# A minibinder against a plasmid maintenance system antidote protein

The target was a plasmid maintenance system antidote protein, or possibly one domain of it. Such proteins typically neutralize a partner toxin.

Target sequence: MYVKIGDEIAFHPGECLEEFVESCRMTPYQLASKIGMDVDYVQGLIDGSQSVTKEFAKTMADHYGFADDGQFWLNLQETFDKKVGDRDV

The site combined helical residues, including E19, F20, S23, Y64, F72, W73 and N75, with two loop stretches, E8 to F11 and G65 to D68. The starting minibinder had 94 residues and faced this surface with several beta strands, their loops and one helix.

Starting binder: GRLREADLMVRAVEEDGKIDVRLLGSTLSPPQAEEIRRAIKEALGKMSLEEIRKRKEFALKLKDGREVEAEIIAYFGDEPKSVLLLIRVRVPVD

A model of the two together, with the target as the first chain:
């Protein structure tokens, strides 16, 4: 699912994470427990109130084998931030 | 357009003996990601999920007819009719 930004649509990192946990048959709470991170932080990623951090990206890579220390998650966040920032300015 | 390196997370789902591809997220813009999603569906739609789970690389055909190489970087999930894929598209530099 997307966030509309003017005439463009940007991917929301939290929506991608929500789909990932669903594909692995988990809840966000189960993911947080499995990777040892704060459940409020993980839920915040999904809700959009929190941003992807290097800690999250690295932790996901360690547990799930995302290449480049989880750079995929950081790249999603950076792309989303740029799209939202361009709209606001 | 020219693509250098981009990531896509997609779900490949087998329905009615056909493979459908749902885009979950990408470092590409949504319009470019949708073009790549369609190309991924065209390429993977010729395979079974069992073949897809074993595939490491495959070619995509863009709207303009160019072929680009895609790599399946990671596979997630154990559903019999679905697999989550992380795909890296590598395009020639000019």
């Amino acid at each position: 699912m997307y966030v509309k930004i003017g005439d463009e649509i940007a991917f929301h990192p939290g929506e991608c994470l929500e789909e990932f946990v669903e594909s692995c048959r988990m809840t966000p709470y189960q993911l947080a427990s499995k990777i040892g991170m704060d459940v409020d932080y993980v839920q915040g990623l999904i809700d959009g109130s929190q941003s992807v951090t290097k800690e999250f990206a690295k932790t996901m890579a360690d547990h799930y084998g995302f290449a480049d220390d989880g750079q995929f998650w950081l790249n999603l966040q950076e792309t989303f931030d740029k799209k939202v920032g361009d709209r606001d300015v | 357009g020219r693509l250098r390196e981009a990531d896509l997370m997609v779900r490949a789902v087998e329905e009615d003996g056909k493979i459908d591809v749902r885009l979950l997220g990408s470092t590409l813009s949504p319009p470019q990601a949708e073009e790549i999603r369609r190309a991924i569906k065209e390429a993977l739609g010729k395979m079974s999920l069992e073949e897809i789970r074993k595939r490491k690389e495959f070619a995509l055909k863009l709207k303009d007819g160019r072929e680009v190489e895609a790599e399946i970087i990671a596979y997630f999930g154990d559903e019999p009719k679905s697999v989550l894929l992380l795909i890296r598209v590598r395009v020639p530099v000019d």

All structures here were modeled, so every effect on binding is a prediction and none was measured. Each mutant was built on the best design so far, called the reference, and compared with it. Substitutions always refer to the binder.

## The binder's sheet and adjoining loops

L24M/D78S left predicted binding about the same, and the reference stayed. On strand 2, methionine lay against target E19 as leucine had. In the loop, serine gave up the aspartate's salt bridge to target R25, which suggested that this ion pair was dispensable.

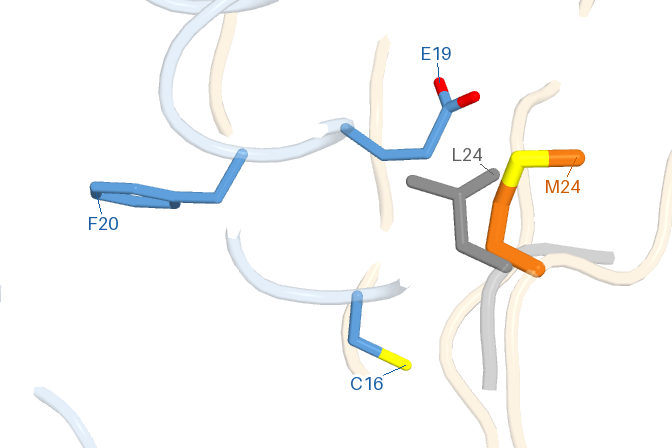
The L24M substitution beside target C16, E19 and F20, with the old side chain in gray, the new one in orange and target residues in blue. In every panel, a dashed line is a polar contact in that particular model; the discussion ignores those that don't recur across predictions.

E79D was predicted to be tolerated but brought no gain, so it was not kept. The shorter acid no longer held a salt bridge to target R25, another sign that this contact mattered little.

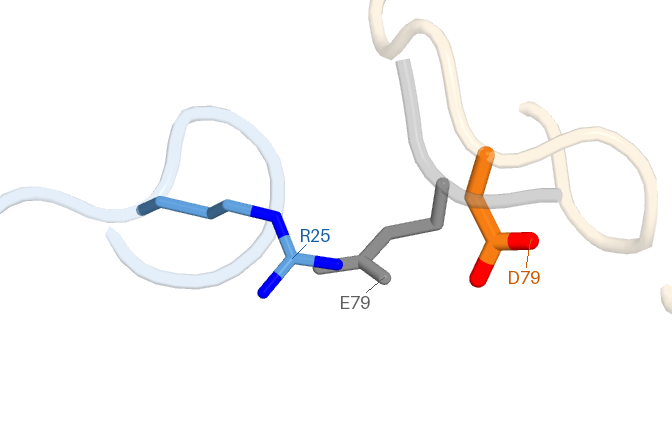
The E79D substitution with target R25.

M9R/T27V was predicted to be severely damaging, and no reliable complex emerged. Binder M9, on strand 1, had nestled among target C16, F66, F72 and W73, while T27 had touched target N75 from a loop. Burying a charge among aromatic rings was the likelier problem, although the valine's effect could not be separated.

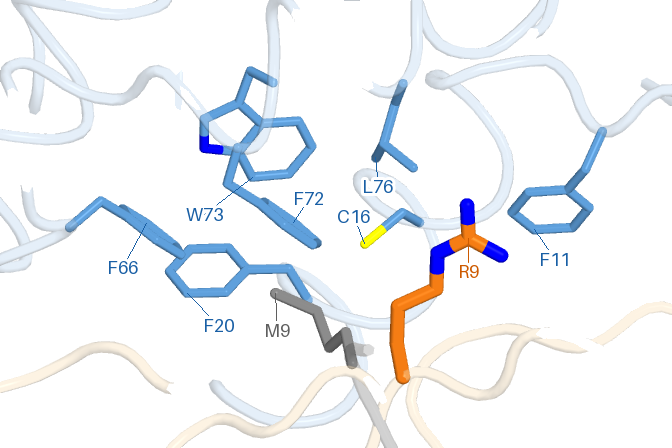
The M9R substitution among target C16, F20, F66, F72 and W73.

## Strands and loops around target F66 and F72

D7E/F76I outperformed the reference in silico and replaced it. The longer glutamate on strand 1 kept the contact with target F72 and added a hydrogen bond to target N75. It also came near the like-charged target D68, whose salt bridge to binder R88 disappeared. On strand 4, isoleucine kept the phenylalanine's contacts with target Y64 and F66 but lost F20. The new hydrogen bond may have helped, though neither substitution was tested alone.

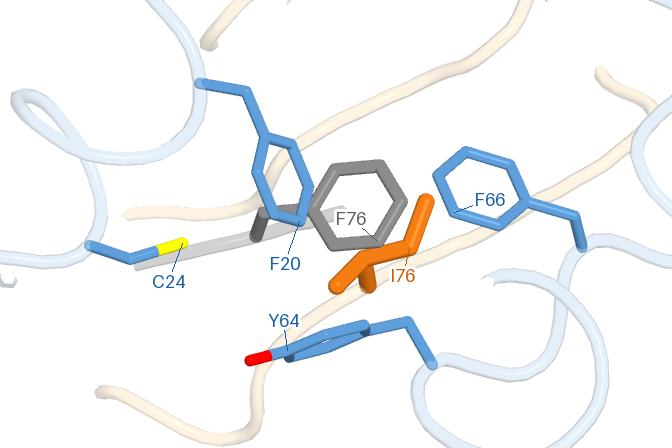
The F76I substitution with target F20, C24, Y64 and F66.

E7F/L24F was predicted to bind worse and was set aside. At position 7, the ring lay against target Q71, F72 and N75 but could not reproduce the hydrogen bond. At position 24, phenylalanine kept target E19 and lost the leucine's contact with F20. Binder M9 also parted from target F66, so the added bulk may have disturbed the central packing.

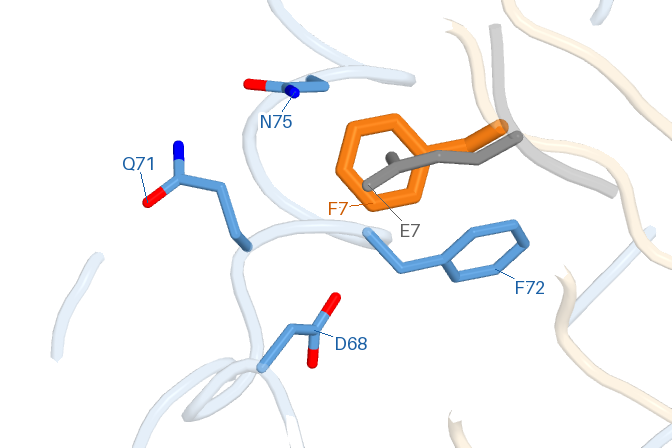
The E7F substitution with target D68, Q71, F72 and N75.

With S26W/L86K, predicted affinity fell sharply, and the model could not place the binder with confidence. The small S26 on strand 2 had sat against target F11, and L86 on strand 5 against target F72. Tryptophan may have been too large for the first spot, and lysine too polar for the second.

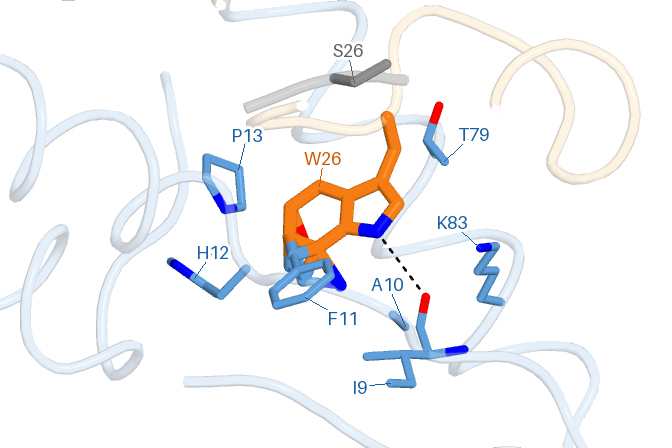
The S26W substitution with nearby target residues, including I9, A10, F11 and T79.

M9R/L24Q underperformed badly in silico and gave no dependable binding mode. Binder M9 had contacted target F66, F72 and W73, and L24 had covered target E19 and F20. Both mutants carrying R9 had thus fared alike with different partners, strengthening the inference that this aromatic pocket needed a nonpolar occupant.

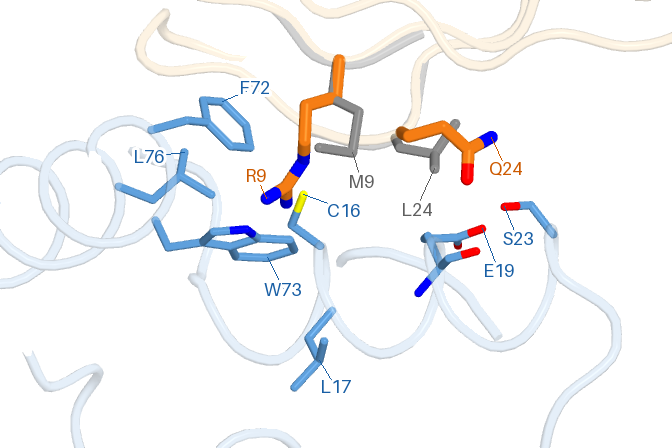
M9R/L24Q laid onto the earlier design's pose, with target C16, E19, S23, F72 and W73.

T27Y/L28F was predicted to diminish binding greatly. Tyrosine still touched target N75, but phenylalanine lost the leucine's slight contact with target F11. The binder shifted, and its L23 and S26 both left F11. Two large rings in this loop probably did not fit the original arrangement.

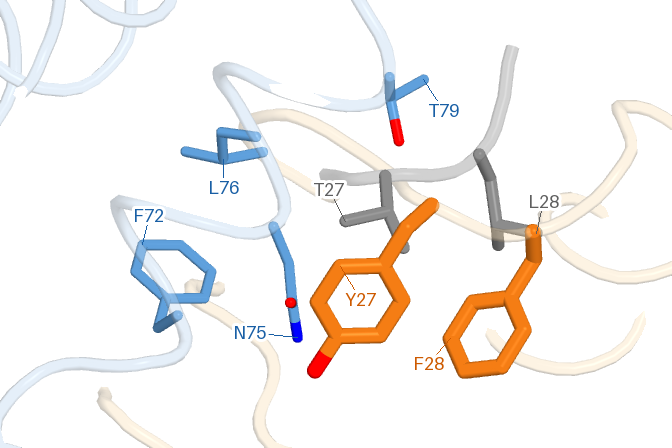
T27Y/L28F with target F72, N75, L76 and T79.

E7I/T27S was predicted to bind far worse, with no trustworthy placement on the target. Both replaced residues had touched target N75. Isoleucine could not supply the glutamate's hydrogen bond, and serine lacked the threonine's methyl group, so the pair may have loosened this edge from two sides.

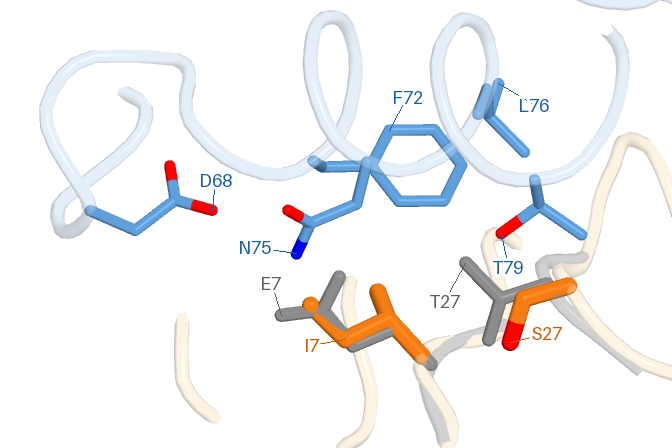
E7I/T27S laid onto the earlier design's pose, with target D68, F72, N75 and L76.

Predicted affinity fell with E7L/L24V, and the reference was retained. Leucine preserved the contact with target F72 but not the hydrogen bond to N75. Valine touched target C16 and E19 in place of E19 and F20. Binder M9 again lost target F66, and I76 lost target Y64. Nonpolar contact alone seemed a poor replacement for E7, although every such test included a second substitution.

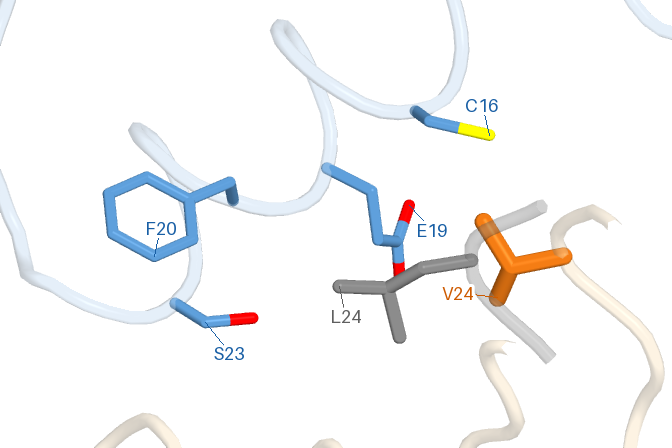
The L24V substitution with target C16, E19, F20 and S23.

## The periphery and the target's loops

R2S/E57P was predicted to boost binding and became the reference. Neither loop position touched the target steadily, before or after. Binder E7 was no longer close to target D68, which may have eased repulsion, and proline can stiffen a loop. The contacts offered no direct explanation, however.

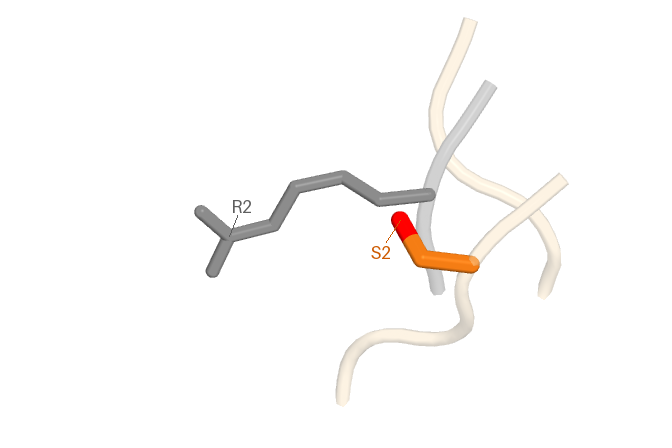
The R2S substitution, with the old binder laid onto the new pose and no target residue close enough to draw.

For L28N/E79I, predicted affinity fell steeply. Binder L28 had only grazed target F11, as E79 had target R25, and neither replacement made a lasting contact. The binder moved, its M9 and S26 lost target F20 and F11 respectively, and E7 approached target D68 again. Since both mutants that replaced L28 shifted the binder, this leucine may have supported the loop's shape.

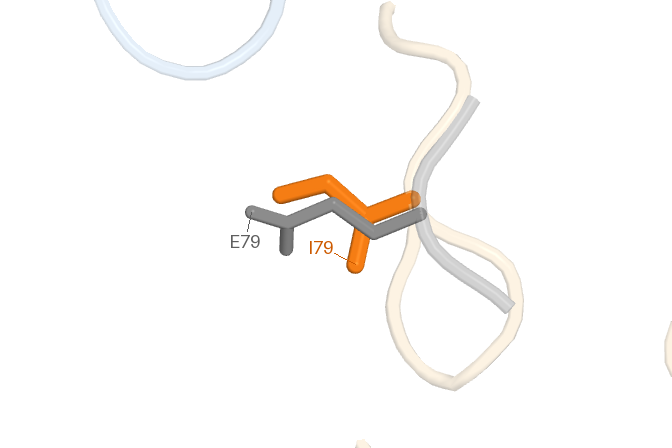
The E79I substitution, with the old binder laid onto the new pose and no target residue close enough to draw.

S26P/A33G was predicted to be highly damaging, leaving the binder's position unresolved. Binder S26 and A33, the latter on helix 1, had both rested on target F11. Proline removes a backbone hydrogen-bond donor from a strand, while glycine tends to weaken a helix and offers no side chain. Either could have undone the surface that held F11.

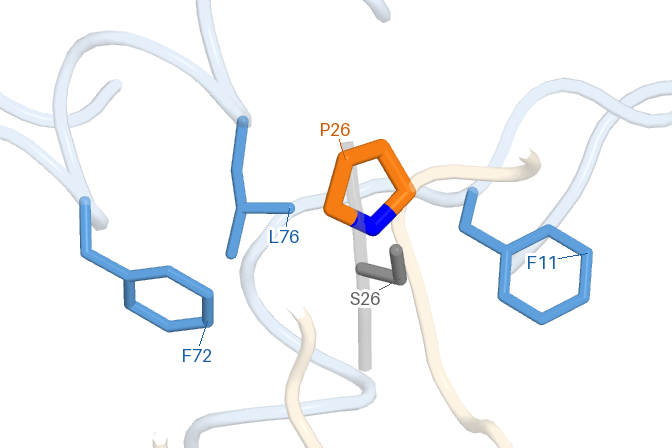
The S26P substitution with target F11, F72 and L76.

E15K/A74S was predicted to be advantageous, and both substitutions were carried forward. Binder position 15 made no steady target contact with either charge. On strand 4, alanine had leaned on target F66, whereas serine formed a hydrogen bond to the backbone of target A67. Binder I73 lost its own backbone bond to A67, while binder R22 and R88 gained salt bridges to target E22 and D68 respectively. A small hydroxyl plausibly suited this exposed backbone, but the lysine may have contributed too.

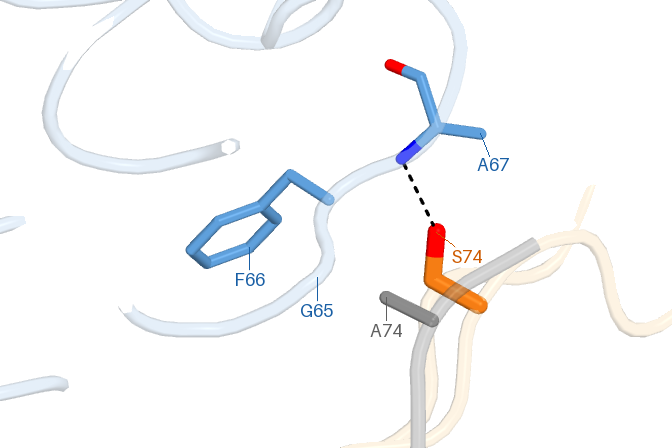
The A74S substitution with target G65, F66 and A67.

## The sheet near target F11, E19 and S23

R22Q/L23F made no appreciable difference to predicted binding, so the reference stood. Glutamine dropped the arginine's salt bridges to target E19 and E22, and phenylalanine lost the leucine's contact with target F11. These strand 2 contacts were apparently not essential, at least with these replacements.

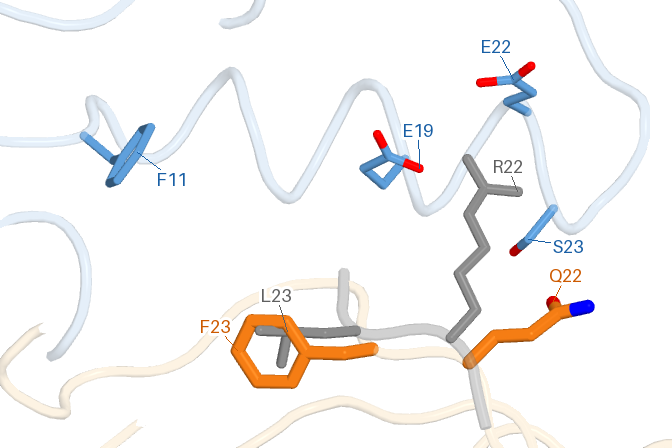
R22Q/L23F with target F11, E19, E22 and S23.

E7G/R22E was predicted to bind much worse, and no convincing complex was found. Glycine removed the side chain that had met target F72 and N75, while glutamate put a negative charge where arginine had paired with target E19 and E22. Because a neutral glutamine had been tolerated there, repulsion or the loss of E7 was a likelier cause than the missing salt bridges.

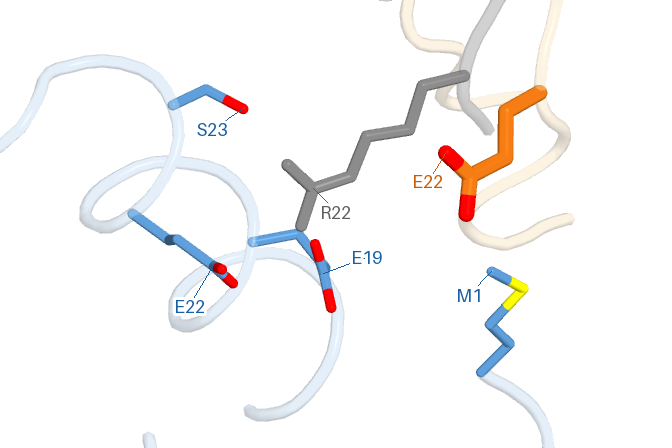
The R22E substitution with target M1, E19, E22 and S23.

L23K/L24A underperformed the reference by a wide margin in silico. Lysine did not keep the contact with target F11, and alanine still touched target E19 but with much less surface. Binder M9 lost target W73, and R22 lost both salt bridges. Removing two adjacent leucines probably weakened the packing of the whole strand.

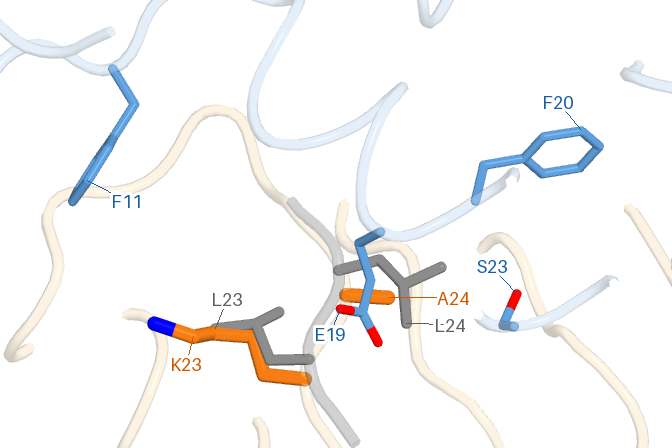
L23K/L24A with target F11, E19, F20 and S23.

With Y75I, predicted affinity rose, and the mutant became the reference. Neither side chain at this strand 4 position contacted the target steadily, although binder L24 gained a contact with target S23. The gain belonged to this one substitution, but its cause seemed indirect. Isoleucine favors beta strands and may have settled the sheet between binder S74 and I76.

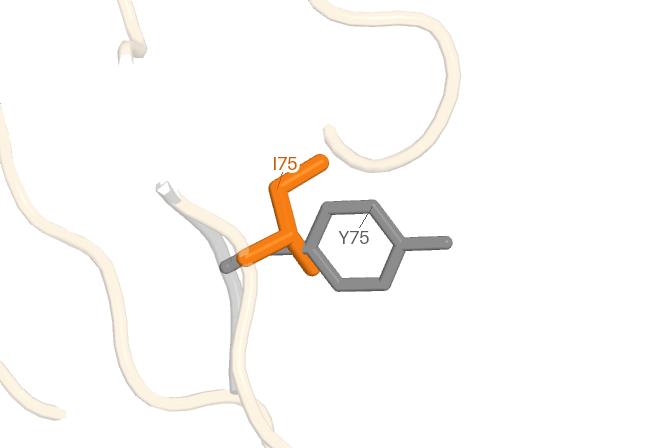
The Y75I substitution, with no target residue close enough to draw.

R22H/L24S was predicted to diminish binding severely and was not kept. Histidine lost the salt bridges to target E19 and E22. Serine still met target E19 but no longer S23, and binder R11 lost its packing and backbone hydrogen bond with that same target serine. Given the earlier tolerance of glutamine at position 22, the small polar residue at 24 was the stronger suspect.

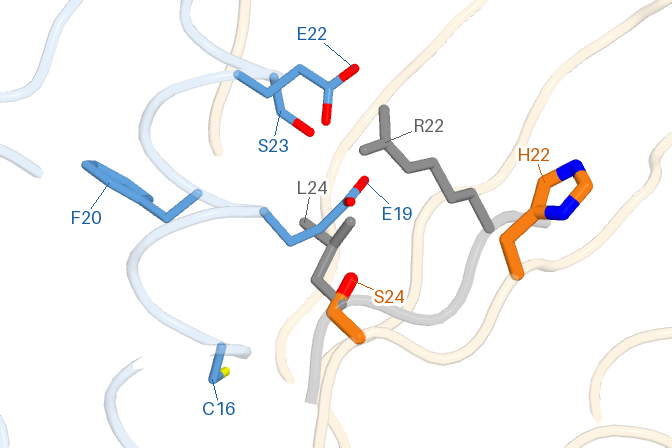
R22H/L24S with target C16, E19, F20, E22 and S23.

## What the target wants from a binder

The best design was the Y75I mutant, which carried R2S/D7E/E15K/E57P/A74S/Y75I/F76I relative to the start. It was predicted to bind far better than the starting binder, and its interface was modeled with confidence.

Final binder: GSLREAELMVRAVEKDGKIDVRLLGSTLSPPQAEEIRRAIKEALGKMSLEEIRKRKPFALKLKDGREVEAEIISIIGDEPKSVLLLIRVRVPVD

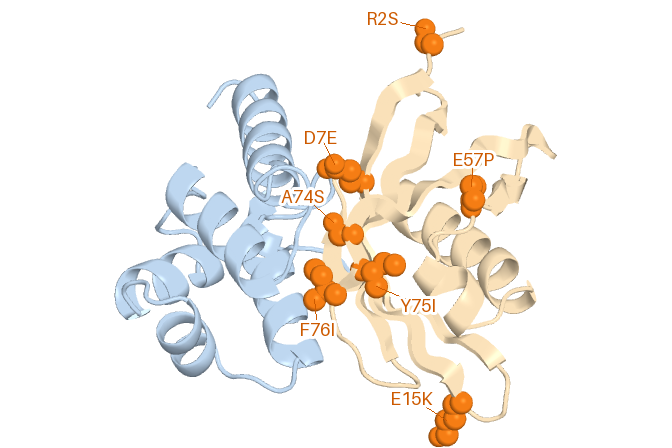
The final complex, with the target in pale blue, the binder in pale orange and side chains that differ from the start as orange spheres.

The predictions favored a nonpolar center, with binder M9 among target C16, F20, F66, F72 and W73, flanked by binder I76, L84 and L86. Position 24 did best with leucine or methionine, while mutants with smaller, polar or aromatic residues there all lost ground. Around target F11, the models favored keeping the binder's small S26 and A33 and the T27 and L28 loop.

At the rim, the predictions favored side chains able to form hydrogen bonds: binder E7 to target N75, R11 to target S23 and S74 to the backbone of target A67. Salt bridges to target R25, E19 and E22 appeared optional, and positions without target contact, such as binder 75, were still worth varying.

Mostly on the evidence of paired substitutions, the models argued against charge at binder positions 9, 23 and 86, an acid at 22, and nonpolar residues or glycine at 7. They also disfavored large rings at 26 to 28, and proline or glycine in the strand and helix that met target F11.